The target is a DUF2169 domain-containing protein from Pseudomonadota.

Target sequence: MSQPRFPYPLQPLRVPGGWHITVNTLFEVEPGPDTMQWFSSALLLWGSCRDTGYCFNSHFEPEDDPDGEFVLEMGKVQYDRHGKIVRGSDAFLGEFRTRSKAAFIARVELFMQDPAA

Starting minibinder sequence: GKLVMTFLIDKEANQFIPMLPEVVDNLNVSGGMAIVEEDGGVRVSTNVGDADKEVTEEELANAIRRALKAVGFSISDADFDELIFALAKAVKRR

Here is the predicted structure of the unmutated complex.
């Protein structure tokens, strides 16, 4: 009997009230030659705040490059009365790129705390 | 095809857990879902058997809904909508 092995826990994030991380594939490990498989997902994080419509997603690029960058894409959507995203309503607010996982995490947390800034 | 996303479904935590690429080749080991880009589309697979080629958000949603149902994963309509929006956006980025 085989079970999946997860040598790393998910990266702790400080998530303010109202925010929800729907997709989380960011683990507590640094990117490097031996860890690229943990950064290959097209979505490392997807988070949103339904009360305000702010949202973000992230990935790491170039794929399989230990000297690559974390990419944070920040945006805003409208939600209908059933909690679904109104298609065509999404607006791009900006992008943040860094090779530093610590800086990436700090920027994600800052966006969640103060998305209008 | 290029791997878009791989999940193991953690029913107890009601969340998706990313999986290593070699686990995609062994989808019948435990409950899981793989989303793989192929030429001109996206394929969704589960360890319960079906692979689909995806071309629209609706087709992606239907394939993922079938996969989640087959593995017994319960998800709210709002969370499912969010998941599909996020995945469709990630697929189109490529």
């Amino acid at each position: 009997m085989s079970q999946p092995r997860f040598p790393y826990p998910l990266q702790p994030l400080r998530v303010p009230g109202g925010w929800h991380i729907t997709v989380n594939t960011l683990f507590e490990v640094e990117p490097g030659p031996d860890t690229m498989q943990w950064f290959s997902s097209a979505l490392l994080l997807w988070g949103s705040c339904r009360d305000t419509g702010y949202c973000f997603n992230s990935h790491f690029e170039p794929e399989d490059d230990p000297d690559g960058e974390f990419v944070l894409e920040m945006g805003k959507v409208q939600y209908d009365r059933h909690g679904k995203i109104v298609r065509g309503s999404d607006a791009f607010l900006g992008e943040f790129r860094t090779r530093s996982k610590a800086a990436f995490i700090a920027r994600v947390e800052l966006f969640m705390q103060d998305p209008a800034a | 095809g290029k791997l878009v996303m791989t999940f193991l479904i953690d029913k107890e935590a009601n969340q998706f857990i990313p999986m290593l690429p070699e686990v995609v080749d062994n989808l019948n080991v435990s409950g899981g879902m793989a989303i793989v880009e192929e030429d001109g589309g996206v394929r969704v697979s589960t360890n319960v058997g079906d692979a689909d080629k995806e071309v629209t958000e609706e087709e992606l949603a239907n394939a993922i809904r079938r996969a989640l149902k087959a593995v017994g994963f319960s998800i709210s309509d709002a969370d499912f909508d969010e998941l599909i929006f996020a995945l469709a956006k990630a697929v189109k980025r490529r």

All structures and effects on binding described here are computed, not measured.

The first mutant has glutamate in place of Ser74 and tyrosine in place of Asp81, and it is superior to the starting design by the score. Binder position 74, in a loop, makes no lasting target contact before or after. In helix 2, Tyr81 still rests against target Lys84 but gives up the aspartate's salt bridge to Arg87 and hydrogen bond to the Ile85 backbone. The pose shifts, bringing binder Asp10 and Gln15 onto target Phe6 and binder Ile17 onto target Trp38, while other contacts with target Arg87 and Asn57 disappear. Neither mutation can be credited alone, and both pass into the incumbent, the best design so far.

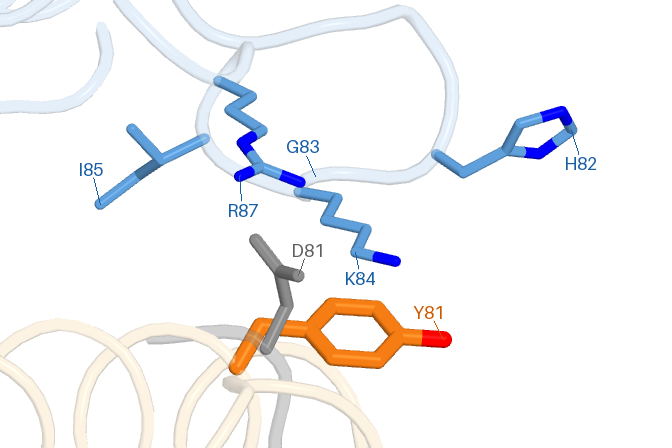
Tyrosine (new side chain, orange) in place of Asp81 (old, gray), with target residues including Lys84, Ile85 and Arg87 in blue. Here and below, any dashes link polar atoms that lie close in one sampled model; the discussion ignores those that don't recur across predictions.

With methionine in place of Glu12, the design is far inferior to the incumbent by the score. This loop glutamate only grazes target Met1, and the mutant cannot be placed reliably on the target. So slight a contact does not explain so large a drop.

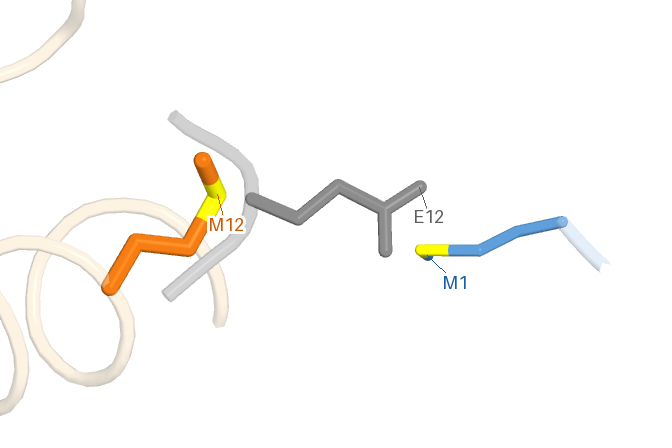
Methionine in place of Glu12, overlaid on the incumbent's pose near target Met1.

Glutamine in place of Glu82 gives an inferior score. From helix 2, the glutamate hydrogen-bonds to target Thr22, Trp46, Ser48 and Tyr79 and forms a salt bridge with Arg50. Glutamine keeps the bonds to target Trp46, Ser48 and Tyr79 but loses Thr22 and the salt bridge. The two side chains are almost the same size, so the charged carboxylate is probably what this site favors.

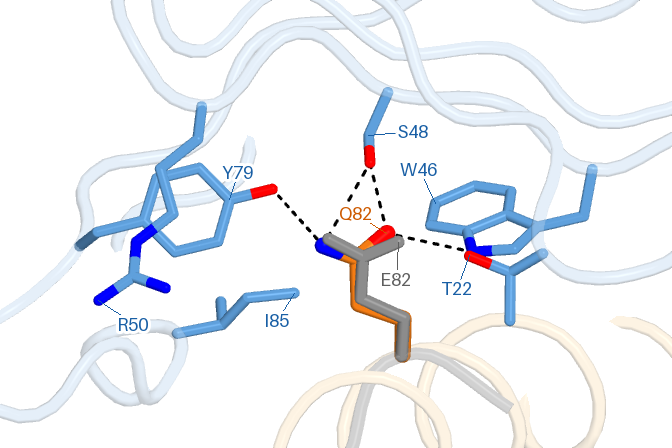
Glutamine in place of Glu82, among target Thr22, Trp46, Ser48, Arg50 and Tyr79.

A mutant with leucine in place of Gln15 is inferior by the score. On strand 2, leucine retains the glutamine's contact with target Phe6 and reaches Leu10 as well. However, binder Asp10 comes off target Arg5, binder Ile17 comes off target Trp38, and binder Arg43 ends up near the similarly charged target Arg5. These costs may outweigh the added hydrophobic contact.

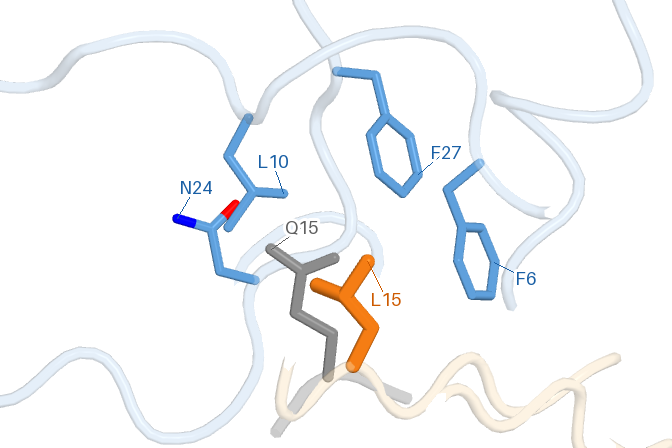
Leucine in place of Gln15, beside target Phe6 and Leu10.

Putting glutamate in place of Leu8 makes the design far inferior by the score. The leucine, on strand 1, lies against target Phe6, whereas glutamate leaves that ring for a salt bridge with target Arg5. Binder Pro18 gains target Leu43, but binder Ile17 loses target Trp38. A charge pair, which must compete with water, appears to be poor compensation for nonpolar packing here.

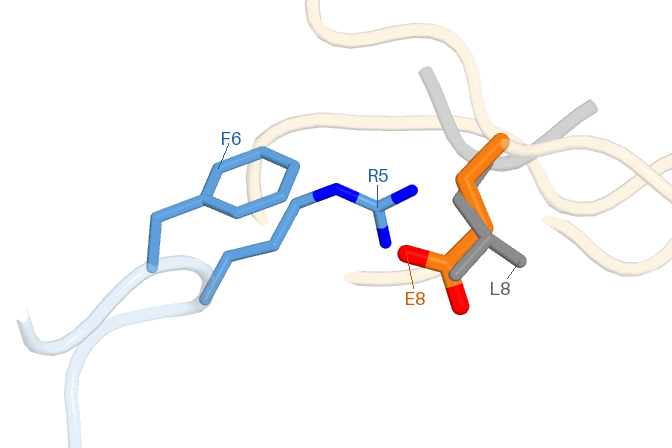
Glutamate in place of Leu8, with target Arg5 and Phe6.

By the score, arginine in place of Glu82 is far inferior. The glutamate sits in a web of hydrogen bonds, while the mutant yields no trustworthy model of the complex. A longer, positive side chain would probably repel target Arg50 and could not accept the same bonds. Together with the glutamine result, this suggests that removing the negative charge hurts and reversing it hurts more.

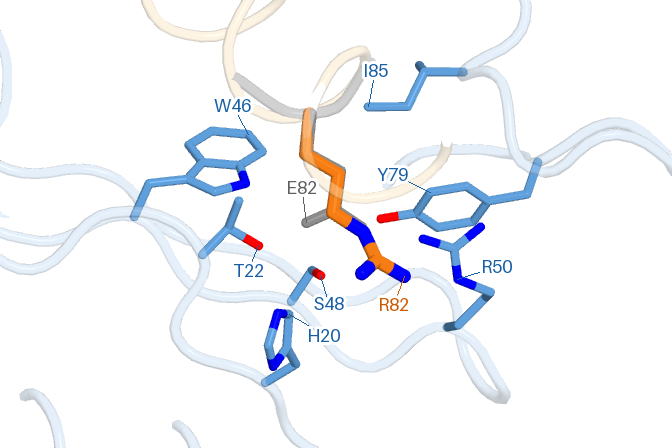
Arginine in place of Glu82, overlaid on the incumbent's pose among target Trp46, Ser48, Arg50 and Tyr79.

Isoleucine in place of Ala78 leaves the score essentially unchanged. The alanine, in helix 2, only brushes target Arg50. Isoleucine packs against that residue, but neighboring binder Asp79 stops packing against target His20. Gain and loss may cancel, and the incumbent keeps its alanine.

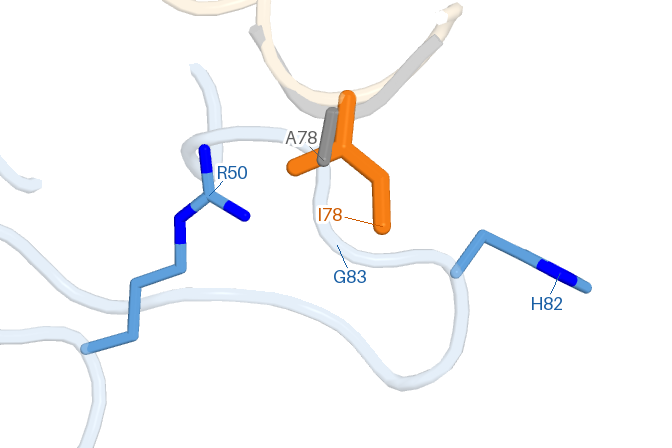
Isoleucine in place of Ala78, near target Arg50, His82 and Gly83.

With histidine in place of Pro18, the mutant scores about level with the incumbent. The proline, on strand 2, hydrogen-bonds through its backbone to target Ser41 and Ala42. Histidine bonds instead to target Ser40 and the Gln37 backbone, while binder Met19 takes over the proline's former bonds. Some packing on target Arg5, Phe6 and Thr25 is lost. The interface seems to rearrange without net benefit, and Pro18 stays.

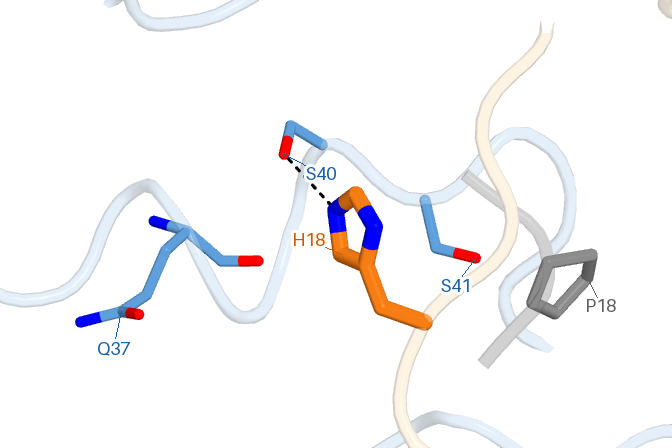
Histidine in place of Pro18, with the old binder overlaid on the new pose beside target Gln37, Ser40 and Ser41.

Phenylalanine in place of Ala86 proves inferior by the score. From helix 2, alanine touches target Leu43 and Trp46, and the ring extends these contacts to target Cys55, Phe56 and Asn57. Other contacts form too, including a salt bridge from binder Arg93 to target Glu73, yet binder Glu82 no longer packs against target Trp46. The added bulk may disturb that sensitive glutamate one helical turn away.

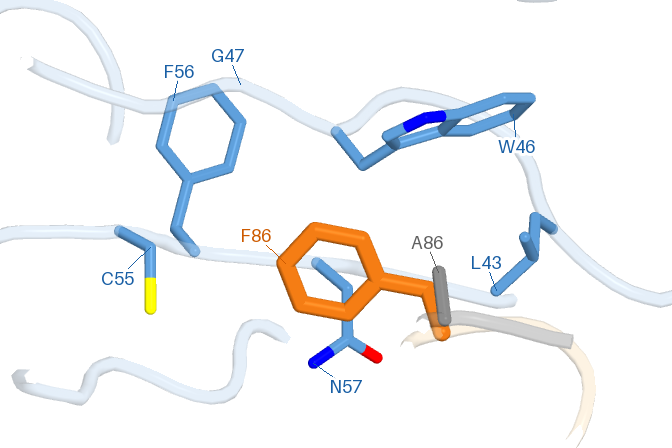
Phenylalanine in place of Ala86, with target Leu43, Trp46, Cys55, Phe56 and Asn57.

The mutant carrying glutamate in place of Leu83 has a far inferior score. This helix 2 leucine makes only glancing contact with target Thr22 and Val23, and no dependable binding arrangement emerges for the glutamate. The target contacts do not account for the result, though the leucine may support the binder's own fold, where a charge could be costly to bury.

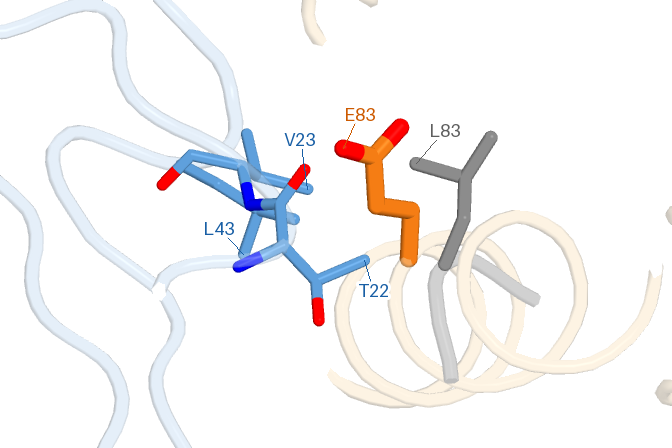
Glutamate in place of Leu83, overlaid on the incumbent's pose near target Thr22, Val23 and Leu43.

Isoleucine in place of Gly41 is superior by the score. Lacking a side chain, the glycine on strand 5 scarcely reaches target Arg5, whereas isoleucine lies against both Arg5 and Phe6. Binder Phe16 and Pro18 also gain contacts with target Val23 and Leu43, respectively, although binder Asp10 leaves target Phe6 and binder Glu38 loses its salt bridge to target Arg5. The benefit plausibly comes from added nonpolar packing by a branched residue well suited to strands. This mutant becomes the incumbent.

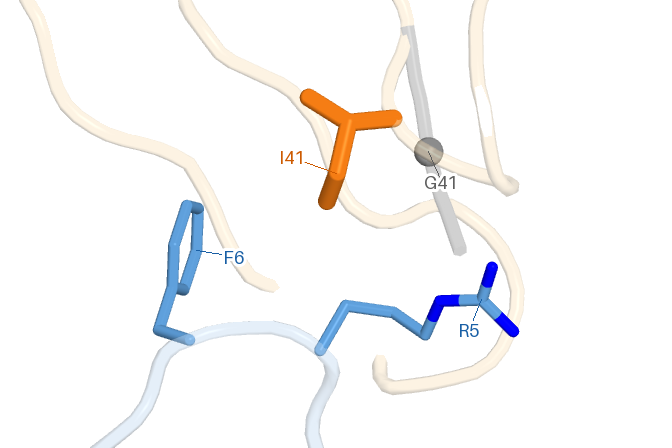
Isoleucine in place of Gly41, beside target Arg5 and Phe6.

The score hardly moves with valine in place of Asp79. In helix 2, valine preserves the contact with target Thr22 but cannot make the aspartate's hydrogen bond to target His20. Meanwhile, binder Asp10 returns to target Phe6. The bond seems either minor or offset, and the mutation is not kept.

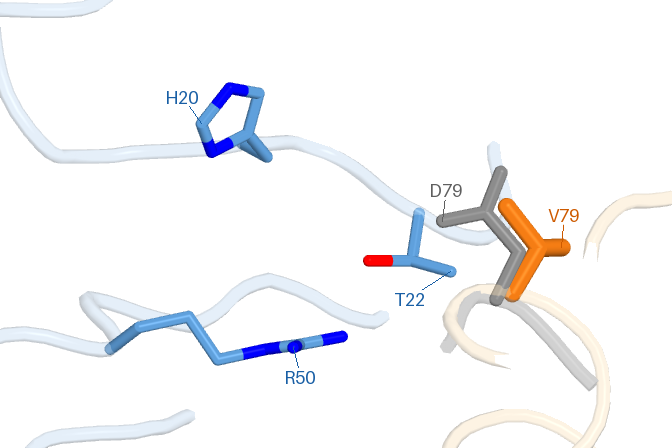
Valine in place of Asp79, with target His20, Thr22 and Arg50.

Phenylalanine in place of Ala86, now tested alongside binder Ile41, is far inferior by the score. The ring again adds target Cys55, Phe56 and Asn57 to the alanine's partners, Leu43 and Trp46. This time binder Glu82 loses its hydrogen bond to target Trp46, and binder Pro18 and Tyr81 part from target Val23 and Gly83, respectively. In both backgrounds the ring's extra contacts come at the expense of binder Glu82, which suggests crowding.

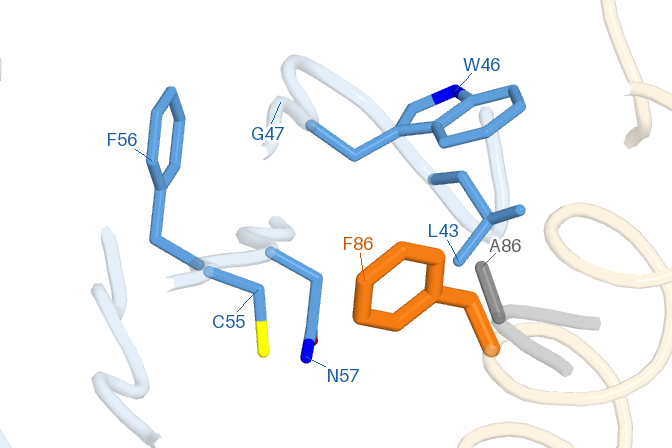
Phenylalanine in place of Ala86, amid target Leu43, Trp46 and Cys55 through Asn57.

Glutamine in place of Asp39 produces a score comparable to the incumbent's. The backbone of this loop aspartate hydrogen-bonds to target Arg5, which glutamine merely skims, while binder Asp10 gains contact with target Phe6. The bond appears dispensable, but with no advantage to the change, Asp39 remains.

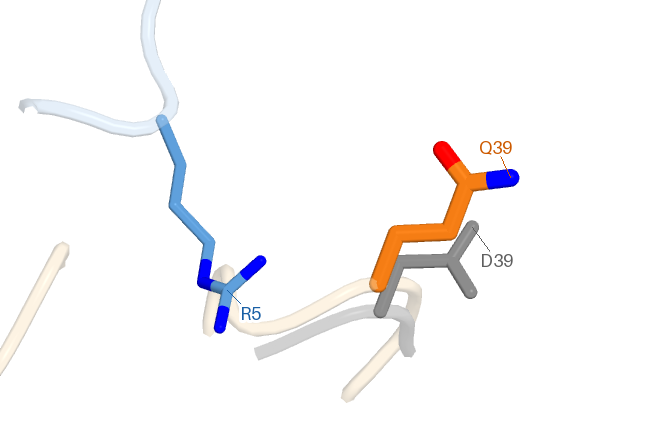
Glutamine in place of Asp39, next to target Arg5.

With arginine in place of Leu20, the design is superior by the score. The leucine, in a loop, rests on target Ser40, Ala42 and Glu63. Arginine keeps all three contacts and adds hydrogen bonds to the target backbone at Phe39, Ser40, Ser41 and Phe60, although binder Tyr81 loses touch with target Gly83. Arginine's long stem probably stands in for leucine while its guanidinium tip donates bonds to several carbonyl oxygens. Arg20 joins the incumbent.

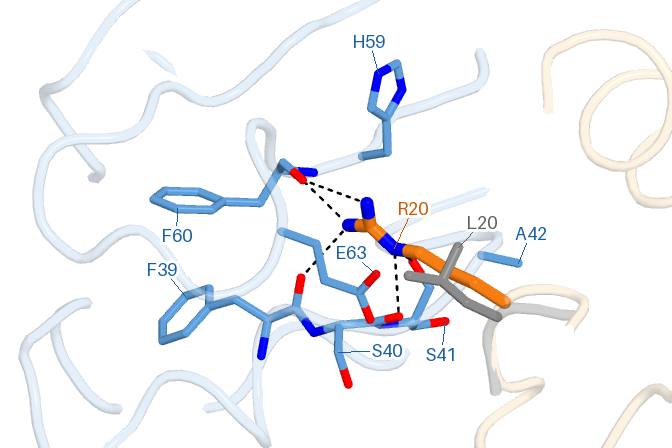
Arginine in place of Leu20, among target Phe39, Ser40, Ser41, Ala42, Phe60 and Glu63.

Aspartate in place of Tyr81, a return to the starting residue, scores on a par with the incumbent. Both side chains contact target Lys84. Aspartate recovers its bond to the target Ile85 backbone and its salt bridge with target Arg87, while binder Ala78 loses a backbone bond to target Arg50. Tyr81 stays, but it offers no clear advantage in this background. The first mutant's gain might therefore owe something to binder Glu74, which is never tested alone.

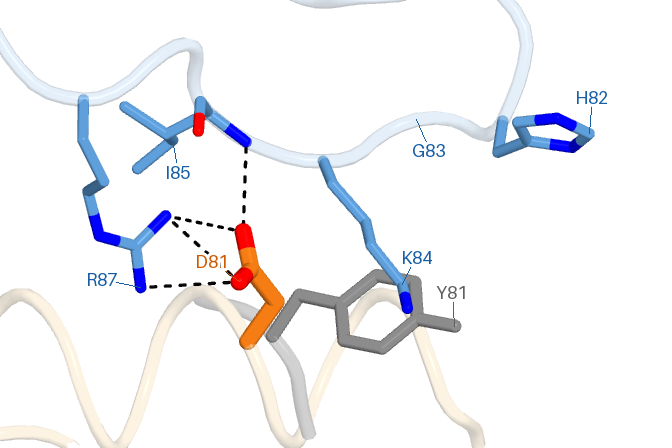
Aspartate in place of Tyr81, with target Lys84, Ile85 and Arg87.

The best design overall carries arginine in place of Leu20, isoleucine in place of Gly41, glutamate in place of Ser74 and tyrosine in place of Asp81. It is far superior to the start by the score, and its interface is predicted with confidence.

Final sequence: GKLVMTFLIDKEANQFIPMRPEVVDNLNVSGGMAIVEEDGIVRVSTNVGDADKEVTEEELANAIRRALKAVGFEISDADFYELIFALAKAVKRR

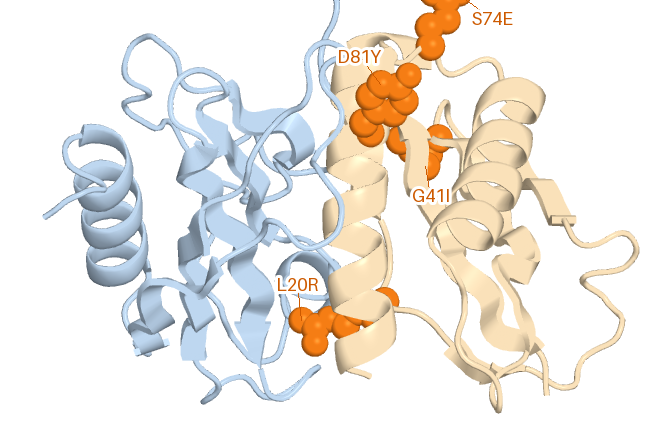
The whole final complex, with the target pale blue, the binder pale orange and the side chains that differ from the start as orange spheres.

The predictions favor a binder that engages three areas of this target. Around target Phe6 they prefer nonpolar side chains, namely binder Leu8 and Ile41, with binder Ile17 extending the packing toward target Phe27 and Trp38. Along target Phe39 to Ala42 they favor hydrogen bonds to the backbone, supplied by the main chain of binder Pro18 and by a long donor side chain, arginine, at binder position 20. Around target Trp46 and Arg50 they call for a carboxylate at binder position 82 and a small residue at 86. Nearby in the model, binder Phe85 covers target Trp46, and binder Lys89 and Arg93 pair with target Asp90 and Glu73, respectively.

Binder positions 18, 39, 78, 79 and 81 tolerate the alternatives tried. For predicted affinity, the binder changes to avoid are neutralizing or reversing Glu82, putting a bulky ring at 86, and replacing Leu8 or Leu83 with an acid. Added hydrophobicity also needs the right site, since the predictions prefer the binder's polar Glu12 and Gln15 to methionine and leucine.